# Tuning a minibinder against a bacterial CBS domain protein

The target is a bacterial CBS domain-containing protein, possibly just one domain of it. Its binding site spans helices and loops, where hydrophobic side chains lie among charged ones.

Target sequence: MQARRAGAAEASIEEPQGPAFQRRPMQVHEVMSRQVETISPEATLREAARKMKDLDAGPLPVFDGRVVLGMLTDRDIVIRAIAEGLDPASTPVRDVMTEDVVSCRMDQSAEQAAQLMRESEVRRLVVLGSDDRPVGIVSLGDLATMTHDAPEVGETLEQISSAEPQR

Starting minibinder, 67 residues: MSSAKERIKELLNSDGWPGDEGFQKLREALKEYAKMMERGKPMSEEERELYRELRKAAYQYLIDYPE

Predicted complex (target, then binder):
Amino acid sequence: MQARRAGAAEASIEEPQGPAFQRRPMQVHEVMSRQVETISPEATLREAARKMKDLDAGPLPVFDGRVVLGMLTDRDIVIRAIAEGLDPASTPVRDVMTEDVVSCRMDQSAEQAAQLMRESEVRRLVVLGSDDRPVGIVSLGDLATMTHDAPEVGETLEQISSAEPQR
Amino acid sequence: MSSAKERIKELLNSDGWPGDEGFQKLREALKEYAKMMERGKPMSEEERELYRELRKAAYQYLIDYPE
Repeated sequence: MQARRAGAAEASIEEPQGPAFQRRPMQVHEVMSRQVETISPEATLREAARKMKDLDAGPLPVFDGRVVLGMLTDRDIVIRAIAEGLDPASTPVRDVMTEDVVSCRMDQSAEQAAQLMRESEVRRLVVLGSDDRPVGIVSLGDLATMTHDAPEVGETLEQISSAEPQR
Repeated sequence: MSSAKERIKELLNSDGWPGDEGFQKLREALKEYAKMMERGKPMSEEERELYRELRKAAYQYLIDYPE
């Protein structure tokens, strides 16, 4: 019996740092796009196109009211719908959507989300709330912007905490 | 060949809704653009702006396509 529970054998990040200098982990909900709009897998491509145009958004989670089934992207629209000549009035979203969707929870850290994107080889995650409903989307770009700013903020705060006035 | 960018701009600037010939030209332009996206190369700022316009045109095409 080798069911792994917590910790999953990773060399565990042992953080010996004291609480006085520990930064609060940035959570996914702080950096995500709070797009709550979804599309039904049964909706037509025409309906989806109207929604995507109105939102001026590329990715749109495909949600059947219970689970996220996939994501409809602008790449799906171009490559799998338009280039293939599909009829937008009669083709359902499920026929062209990307089914390989990965999700995370809104209270996970930004670092955990970035790791999941790397491990899953995806550039976006659907963000789920406490009831497993989609509450947002987080992209690799969202995380890169925050991690870039966070190190600079950390260095600035460290300079201030060292109690030396800077010239 | 002029770049796919030039062909796409030509289609986007045409008057009216594409007919059969315009539809085929739009499909070809979008296929070329999709191949560029498949390569995974970074897009220039000009290419990103063109991509945003193509995306809007693609949505509008699906909306206006006759049943």

All structures and binding changes here are computational predictions, not observations.

Initially, binder helix 2 meets target R75, I82 and A83. Helix 3 covers target A49, K53, D74 and I77, and the tail reaches target R46. Each step mutates the running best, which changes only when a variant improves on it.

## Step 1: What does A58I+E67Q do?

Result: The variant is a comparable predicted binder, so the starting design stays.

On binder helix 3, isoleucine reaches target V78, which alanine does not. In the tail, neutral Q67 gives up the salt bridge to target R46. The effects may cancel, or both may be small.

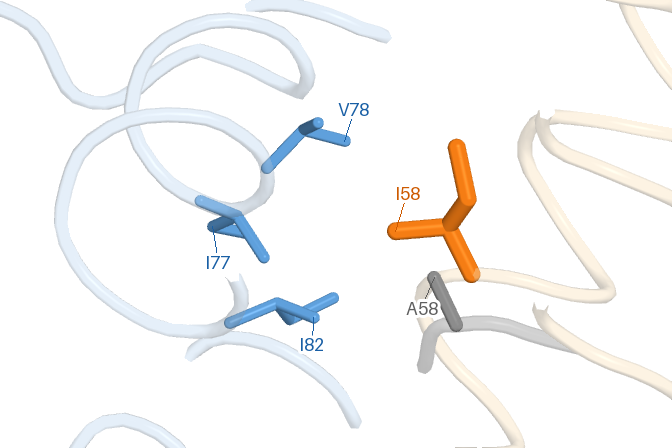
A58I beside target I77, V78 and I82, with the old side chain gray, the new one orange and target residues blue. Throughout, dashed lines are the polar contacts of just the one model drawn; the text counts only contacts that most of the models share.

## Step 2: How does Y61I+Y65Q fare?

Result: This is a poorer predicted binder than the running best.

Binder Y61, on helix 3, rests against target I82, while tail residue Y65 covers target P88. Losing these rings plausibly removes useful hydrophobic surface, but the variant cannot be placed reliably, so its contacts are unknown.

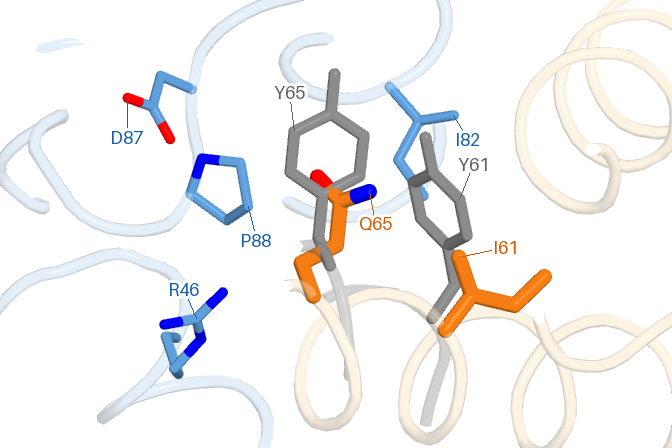
Y61I+Y65Q near target R46, I82 and P88.

## Step 3: Does E38W+P66Y help?

Result: The pair makes a poorer predicted binder.

Tryptophan cannot reproduce the salt bridge between binder E38, on helix 2, and target R75. Tail residue P66 has no lasting contact, though proline may stiffen the loop. With the new binding geometry uncertain, either mutation could be responsible.

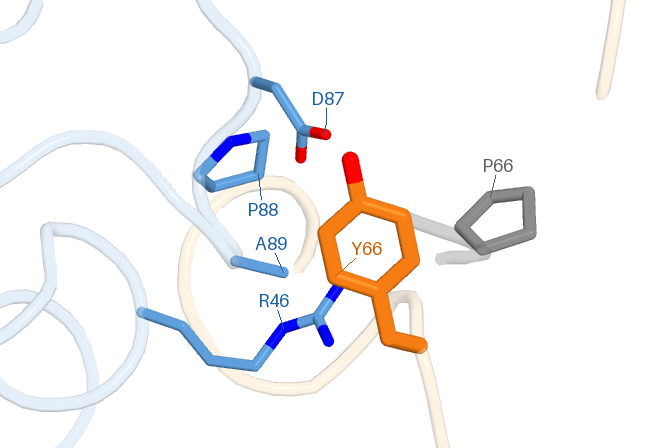
P66Y overlaid on the earlier pose, near target R46, P88 and A89.

## Step 4: What comes of R27M+K31E+Y59H?

Result: A poorer predicted binder emerges.

On helix 2, binder R27 hydrogen-bonds to the backbone of target I82 and A83, and binder K31 leans on A83. On helix 3, Y59 sits against target M52, K53 and I77. Methionine cannot donate arginine's hydrogen bonds, glutamate reverses a charge, and histidine is smaller than tyrosine. No dependable pose shows which matters.

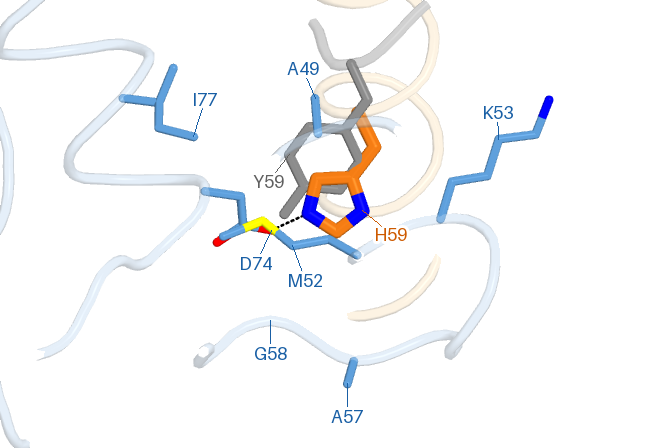
Y59H among target M52, K53, A57 and I77.

## Step 5: What about L62I+E67Q?

Result: The design is a poorer predicted binder.

Binder L62, on helix 3, nestles among target A49, I77, I82 and P88. Isoleucine branches closer to the backbone and may fit differently, while Q67 removes the charge facing target R46. The variant's placement is uncertain, and neither mutation is tested alone.

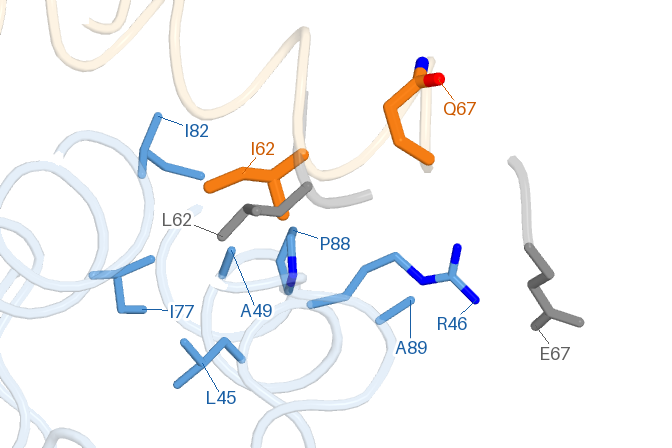
L62I+E67Q with target R46, A49, I77 and P88.

## Step 6: Does R27I+Y51F+A58R help?

Result: These mutations give a poorer predicted binder.

They remove the groups through which binder R27 hydrogen-bonds to the target backbone and Y51, on helix 3, to target D74. R58 also brings charge near the target's hydrophobic I77 and I82. Any of these could hurt, and no clear pose distinguishes them.

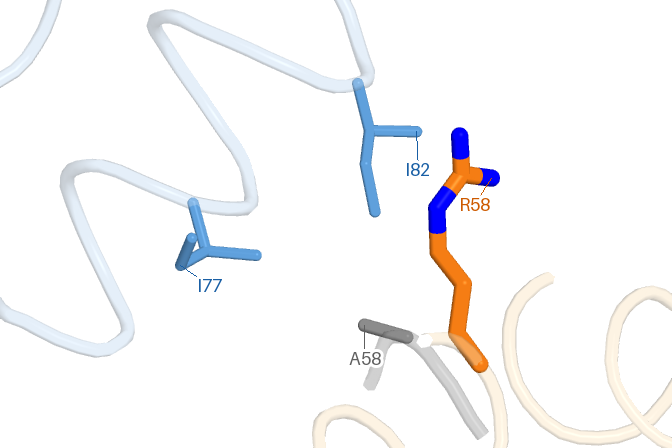
A58R overlaid on the earlier pose, beside target I77 and I82.

## Step 7: How does R27K+K56Q fare?

Result: The variant is a better predicted binder and becomes the running best.

On helix 3, binder K56 only grazes target D56. Q56 hydrogen-bonds to that aspartate and to the backbone of target K53, against which it also packs. Binder K27 loses arginine's hydrogen bonds, so glutamine, both a donor and an acceptor, looks the likelier contributor, though it is not isolated.

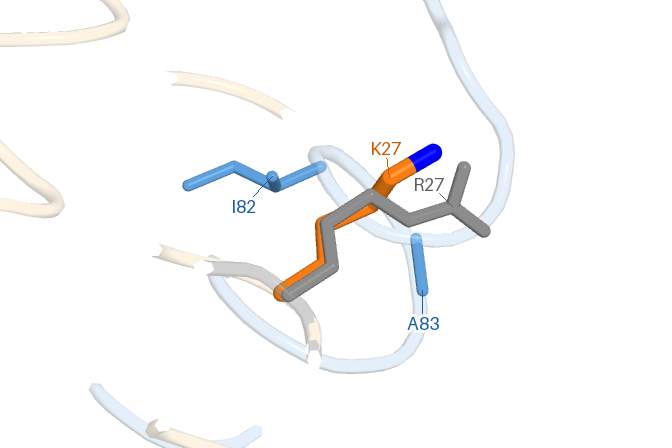
R27K near target I82 and A83, with the old binder overlaid on the new pose.

## Step 8: What does K27R+M37I+R52L do?

Result: It yields a poorer predicted binder, so R27K+K56Q stands.

Restored binder R27 merely brushes target I82 and A83, as lysine does. I37 on helix 2 and L52 on helix 3 lose faint contacts with target R75 and D56, respectively. Elsewhere, binder Q56 loses its hydrogen bond to target K53, which may outweigh new packing on target V78.

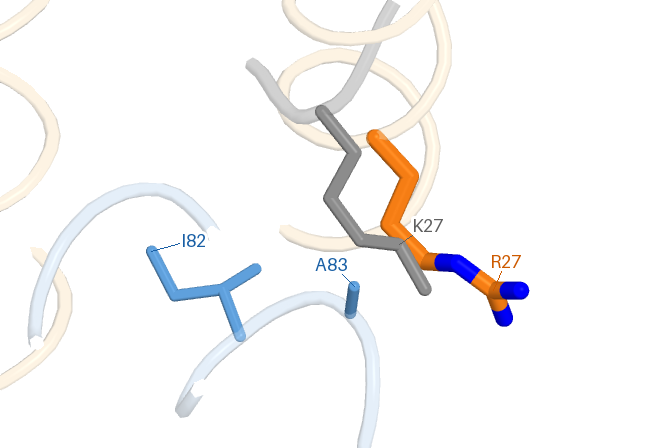
K27R beside target I82 and A83.

## Step 9: What comes of L30K+R55A+L62R?

Result: This is a far poorer predicted binder.

Binder L30, on helix 2, touches target V78, and L62 occupies the hydrophobic patch around target A49 and I77. Both become charged, probably a costly change in such surroundings. On helix 3, A55 cannot keep arginine's salt bridges to target D56 and D74. The variant has no trustworthy pose to confirm these explanations.

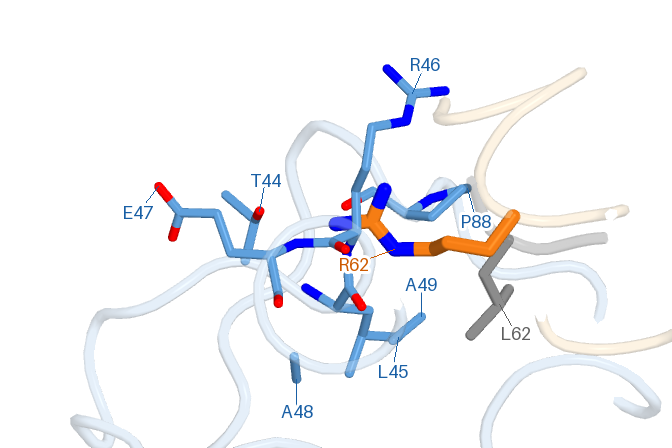
L62R overlaid on the earlier pose, near target R46, A49 and P88.

## Step 10: What about A34F+A58L?

Result: The pair makes a better predicted binder, and both mutations carry forward.

On helix 2, binder A34 makes no lasting contact, whereas F34 lies against target D74, R75 and V78. Binder L58 turns glancing contacts with target I77 and V78 into packing. The larger side chains seem to fill spare room, outweighing losses such as the salt bridge from binder R55 to target D74.

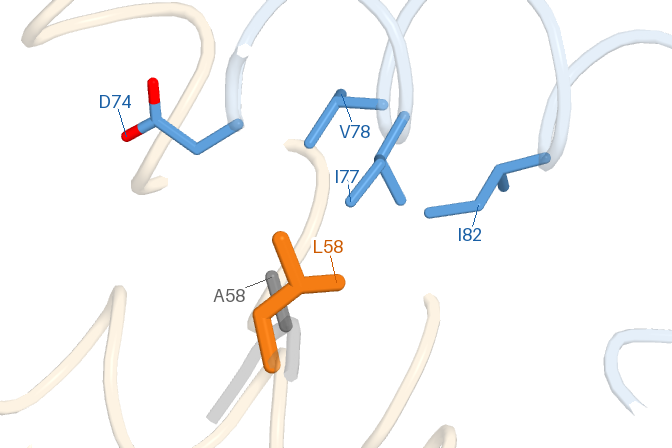
A58L among target D74, I77, V78 and I82.

## Step 11: Does K27V+L62I+P66D help?

Result: A better predicted binder emerges and becomes the running best.

Binder V27 touches target I82 more lightly than lysine does. I62 keeps target A49 and P88, leaves target I77, and trades a backbone hydrogen bond to target R46 for packing. D66, like proline, only skims that arginine. These contacts do not explain the gain. L62I also appears in step 5's poorer variant, so the surrounding sequence seems to matter.

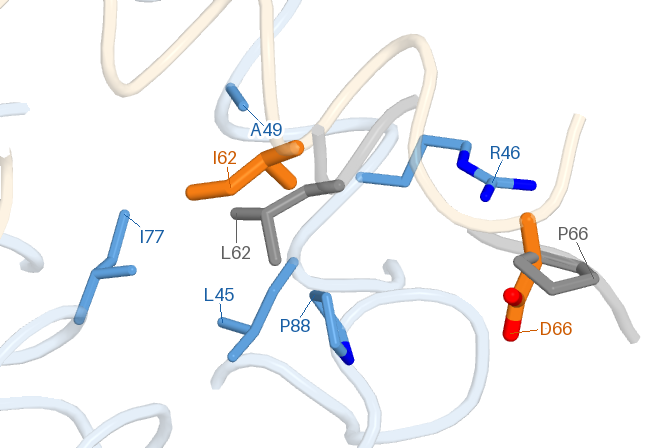
L62I+P66D near target R46, A49, I77 and P88.

## Step 12: How does F34D+E38D fare?

Result: The design is a far poorer predicted binder.

Binder D34 takes over the salt bridge to target R75, while the shortened D38 touches target R123. The phenylalanine's packing disappears, the binder shifts, and its K31 leaves target V78 and I79. A charge pair apparently cannot replace this hydrophobic coverage.

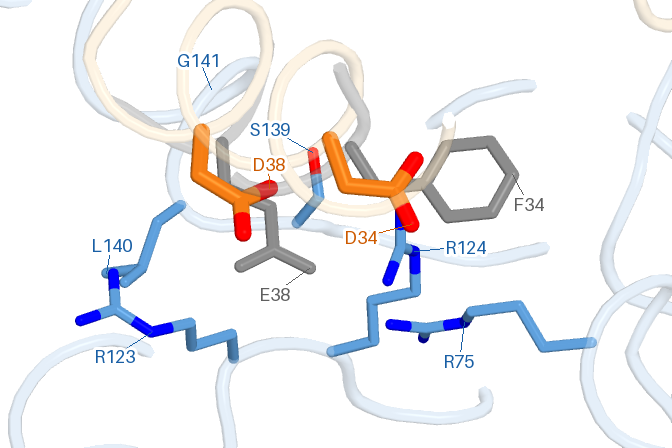
F34D+E38D near target R75 and R123, with the old binder overlaid on the new pose.

## Step 13: What does I63V+E67Q do?

Result: It gives a similar predicted binder, and the running best stays.

At the end of binder helix 3, the smaller V63 keeps target A49 and R50 but loses target K53 and a backbone hydrogen bond to target R46. Binder Q67 still touches R46, without the salt bridge. Those lost contacts appear dispensable here.

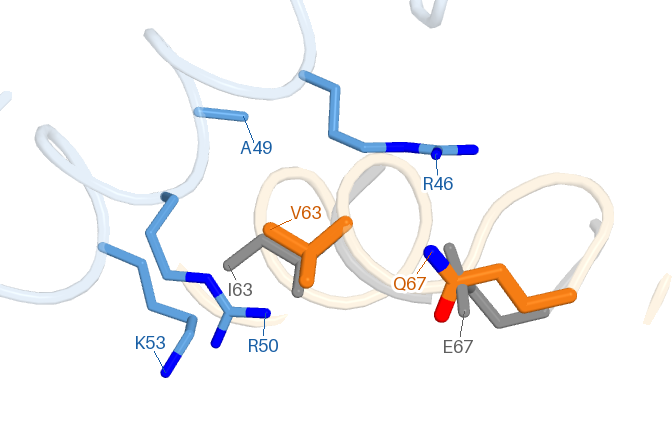
I63V+E67Q with target R46, A49, R50 and K53.

## Step 14: What about F34Y+D66H?

Result: As a predicted binder it is about equal, and it is not kept.

Binder Y34 preserves the ring's packing and adds hydrogen bonds to target D74 and R75, perhaps only repaying the cost of taking its hydroxyl out of water. Binder H66, like aspartate, hardly meets target R46.

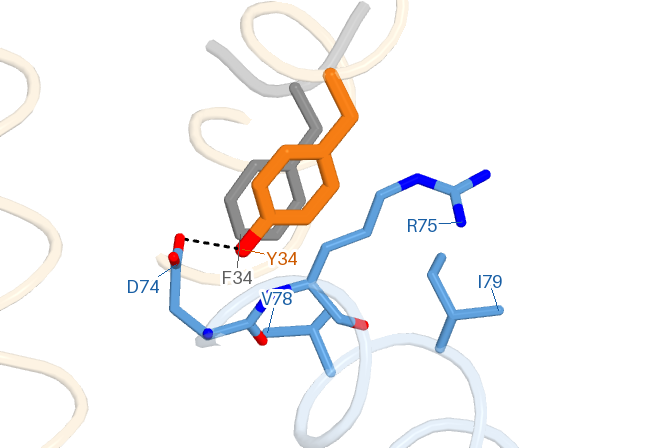
F34Y beside target D74, R75 and V78.

## Step 15: What comes of I63Y+D66L?

Result: The pair produces a far poorer predicted binder.

Binder Y63 keeps target R50 but loses target R46, A49 and K53, suggesting the ring fits badly. L66 gains packing on target R46, P88 and A89, while binder Y65 loses P88, so the tail residues may compete for that surface.

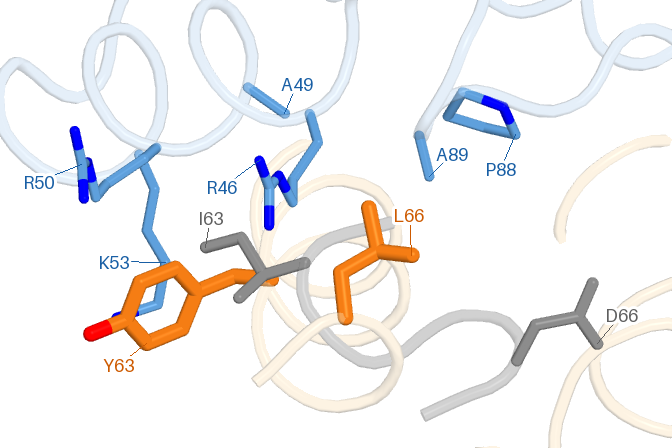
I63Y+D66L near target R46, R50, P88 and A89.

## Step 16: Does K31M+F34Y+R52M help?

Result: The variant is a comparable predicted binder and is not carried forward.

Binder M31 covers target V78 and I79 as lysine does, suggesting that a long side chain matters more there than positive charge. Y34 again adds hydrogen bonds to target D74 and R75, while M52 loses a salt bridge to target D56. Gains and losses may balance.

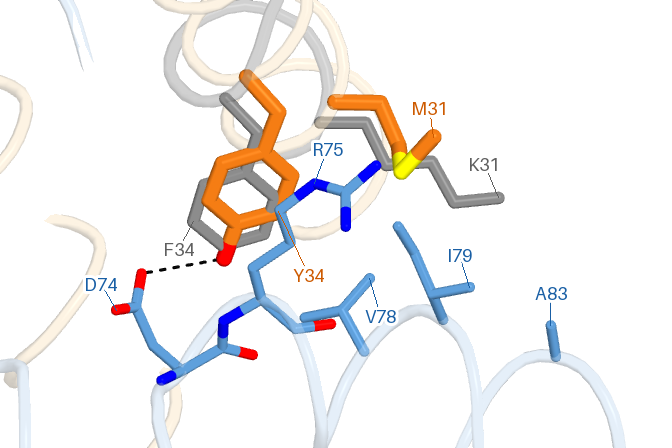
K31M+F34Y with target D74, R75, V78 and I79.

## The overall best: R27V+A34F+K56Q+A58L+L62I+P66D

The design from step 11, which builds on steps 7 and 10, is a far better predicted binder than the start, with a confidently modelled interface.

Final sequence: MSSAKERIKELLNSDGWPGDEGFQKLVEALKEYFKMMERGKPMSEEERELYRELRQALYQYIIDYDE

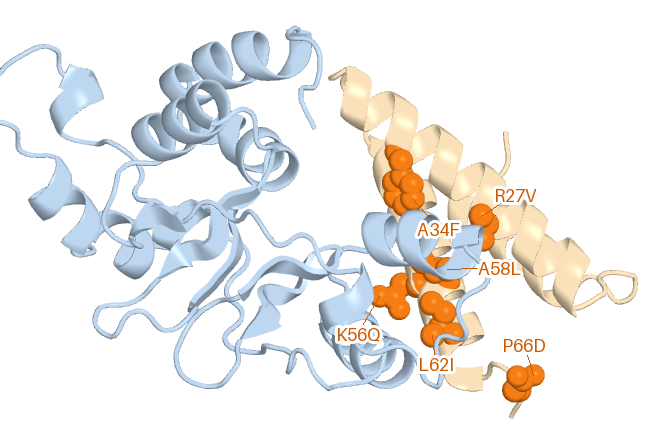
The final complex, with the target pale blue, the binder pale orange and side chains that differ from the start as orange spheres.

## What this target wants

The predictions favor hydrophobic coverage of target V78, with an aromatic ring at binder position 34 and leucine at 58. Around target A49 and P88, they favor aliphatic side chains at binder 62 and 63, with Y65 alongside. Binder Y59 spans target A49, M52, K53 and D74.

Among polar contacts, the favored design uses binder R55 and Q56 against target D56, binder Y51 against target D74, and binder E38 against target R75. Charges at binder 31, 52 and 67 look more negotiable.

Because the mutations come in groups, these preferences are inferences. The predictions most strongly disfavor combinations that put charge at binder 30, 34 or 62, strip away R55, or place a bulky ring at 63.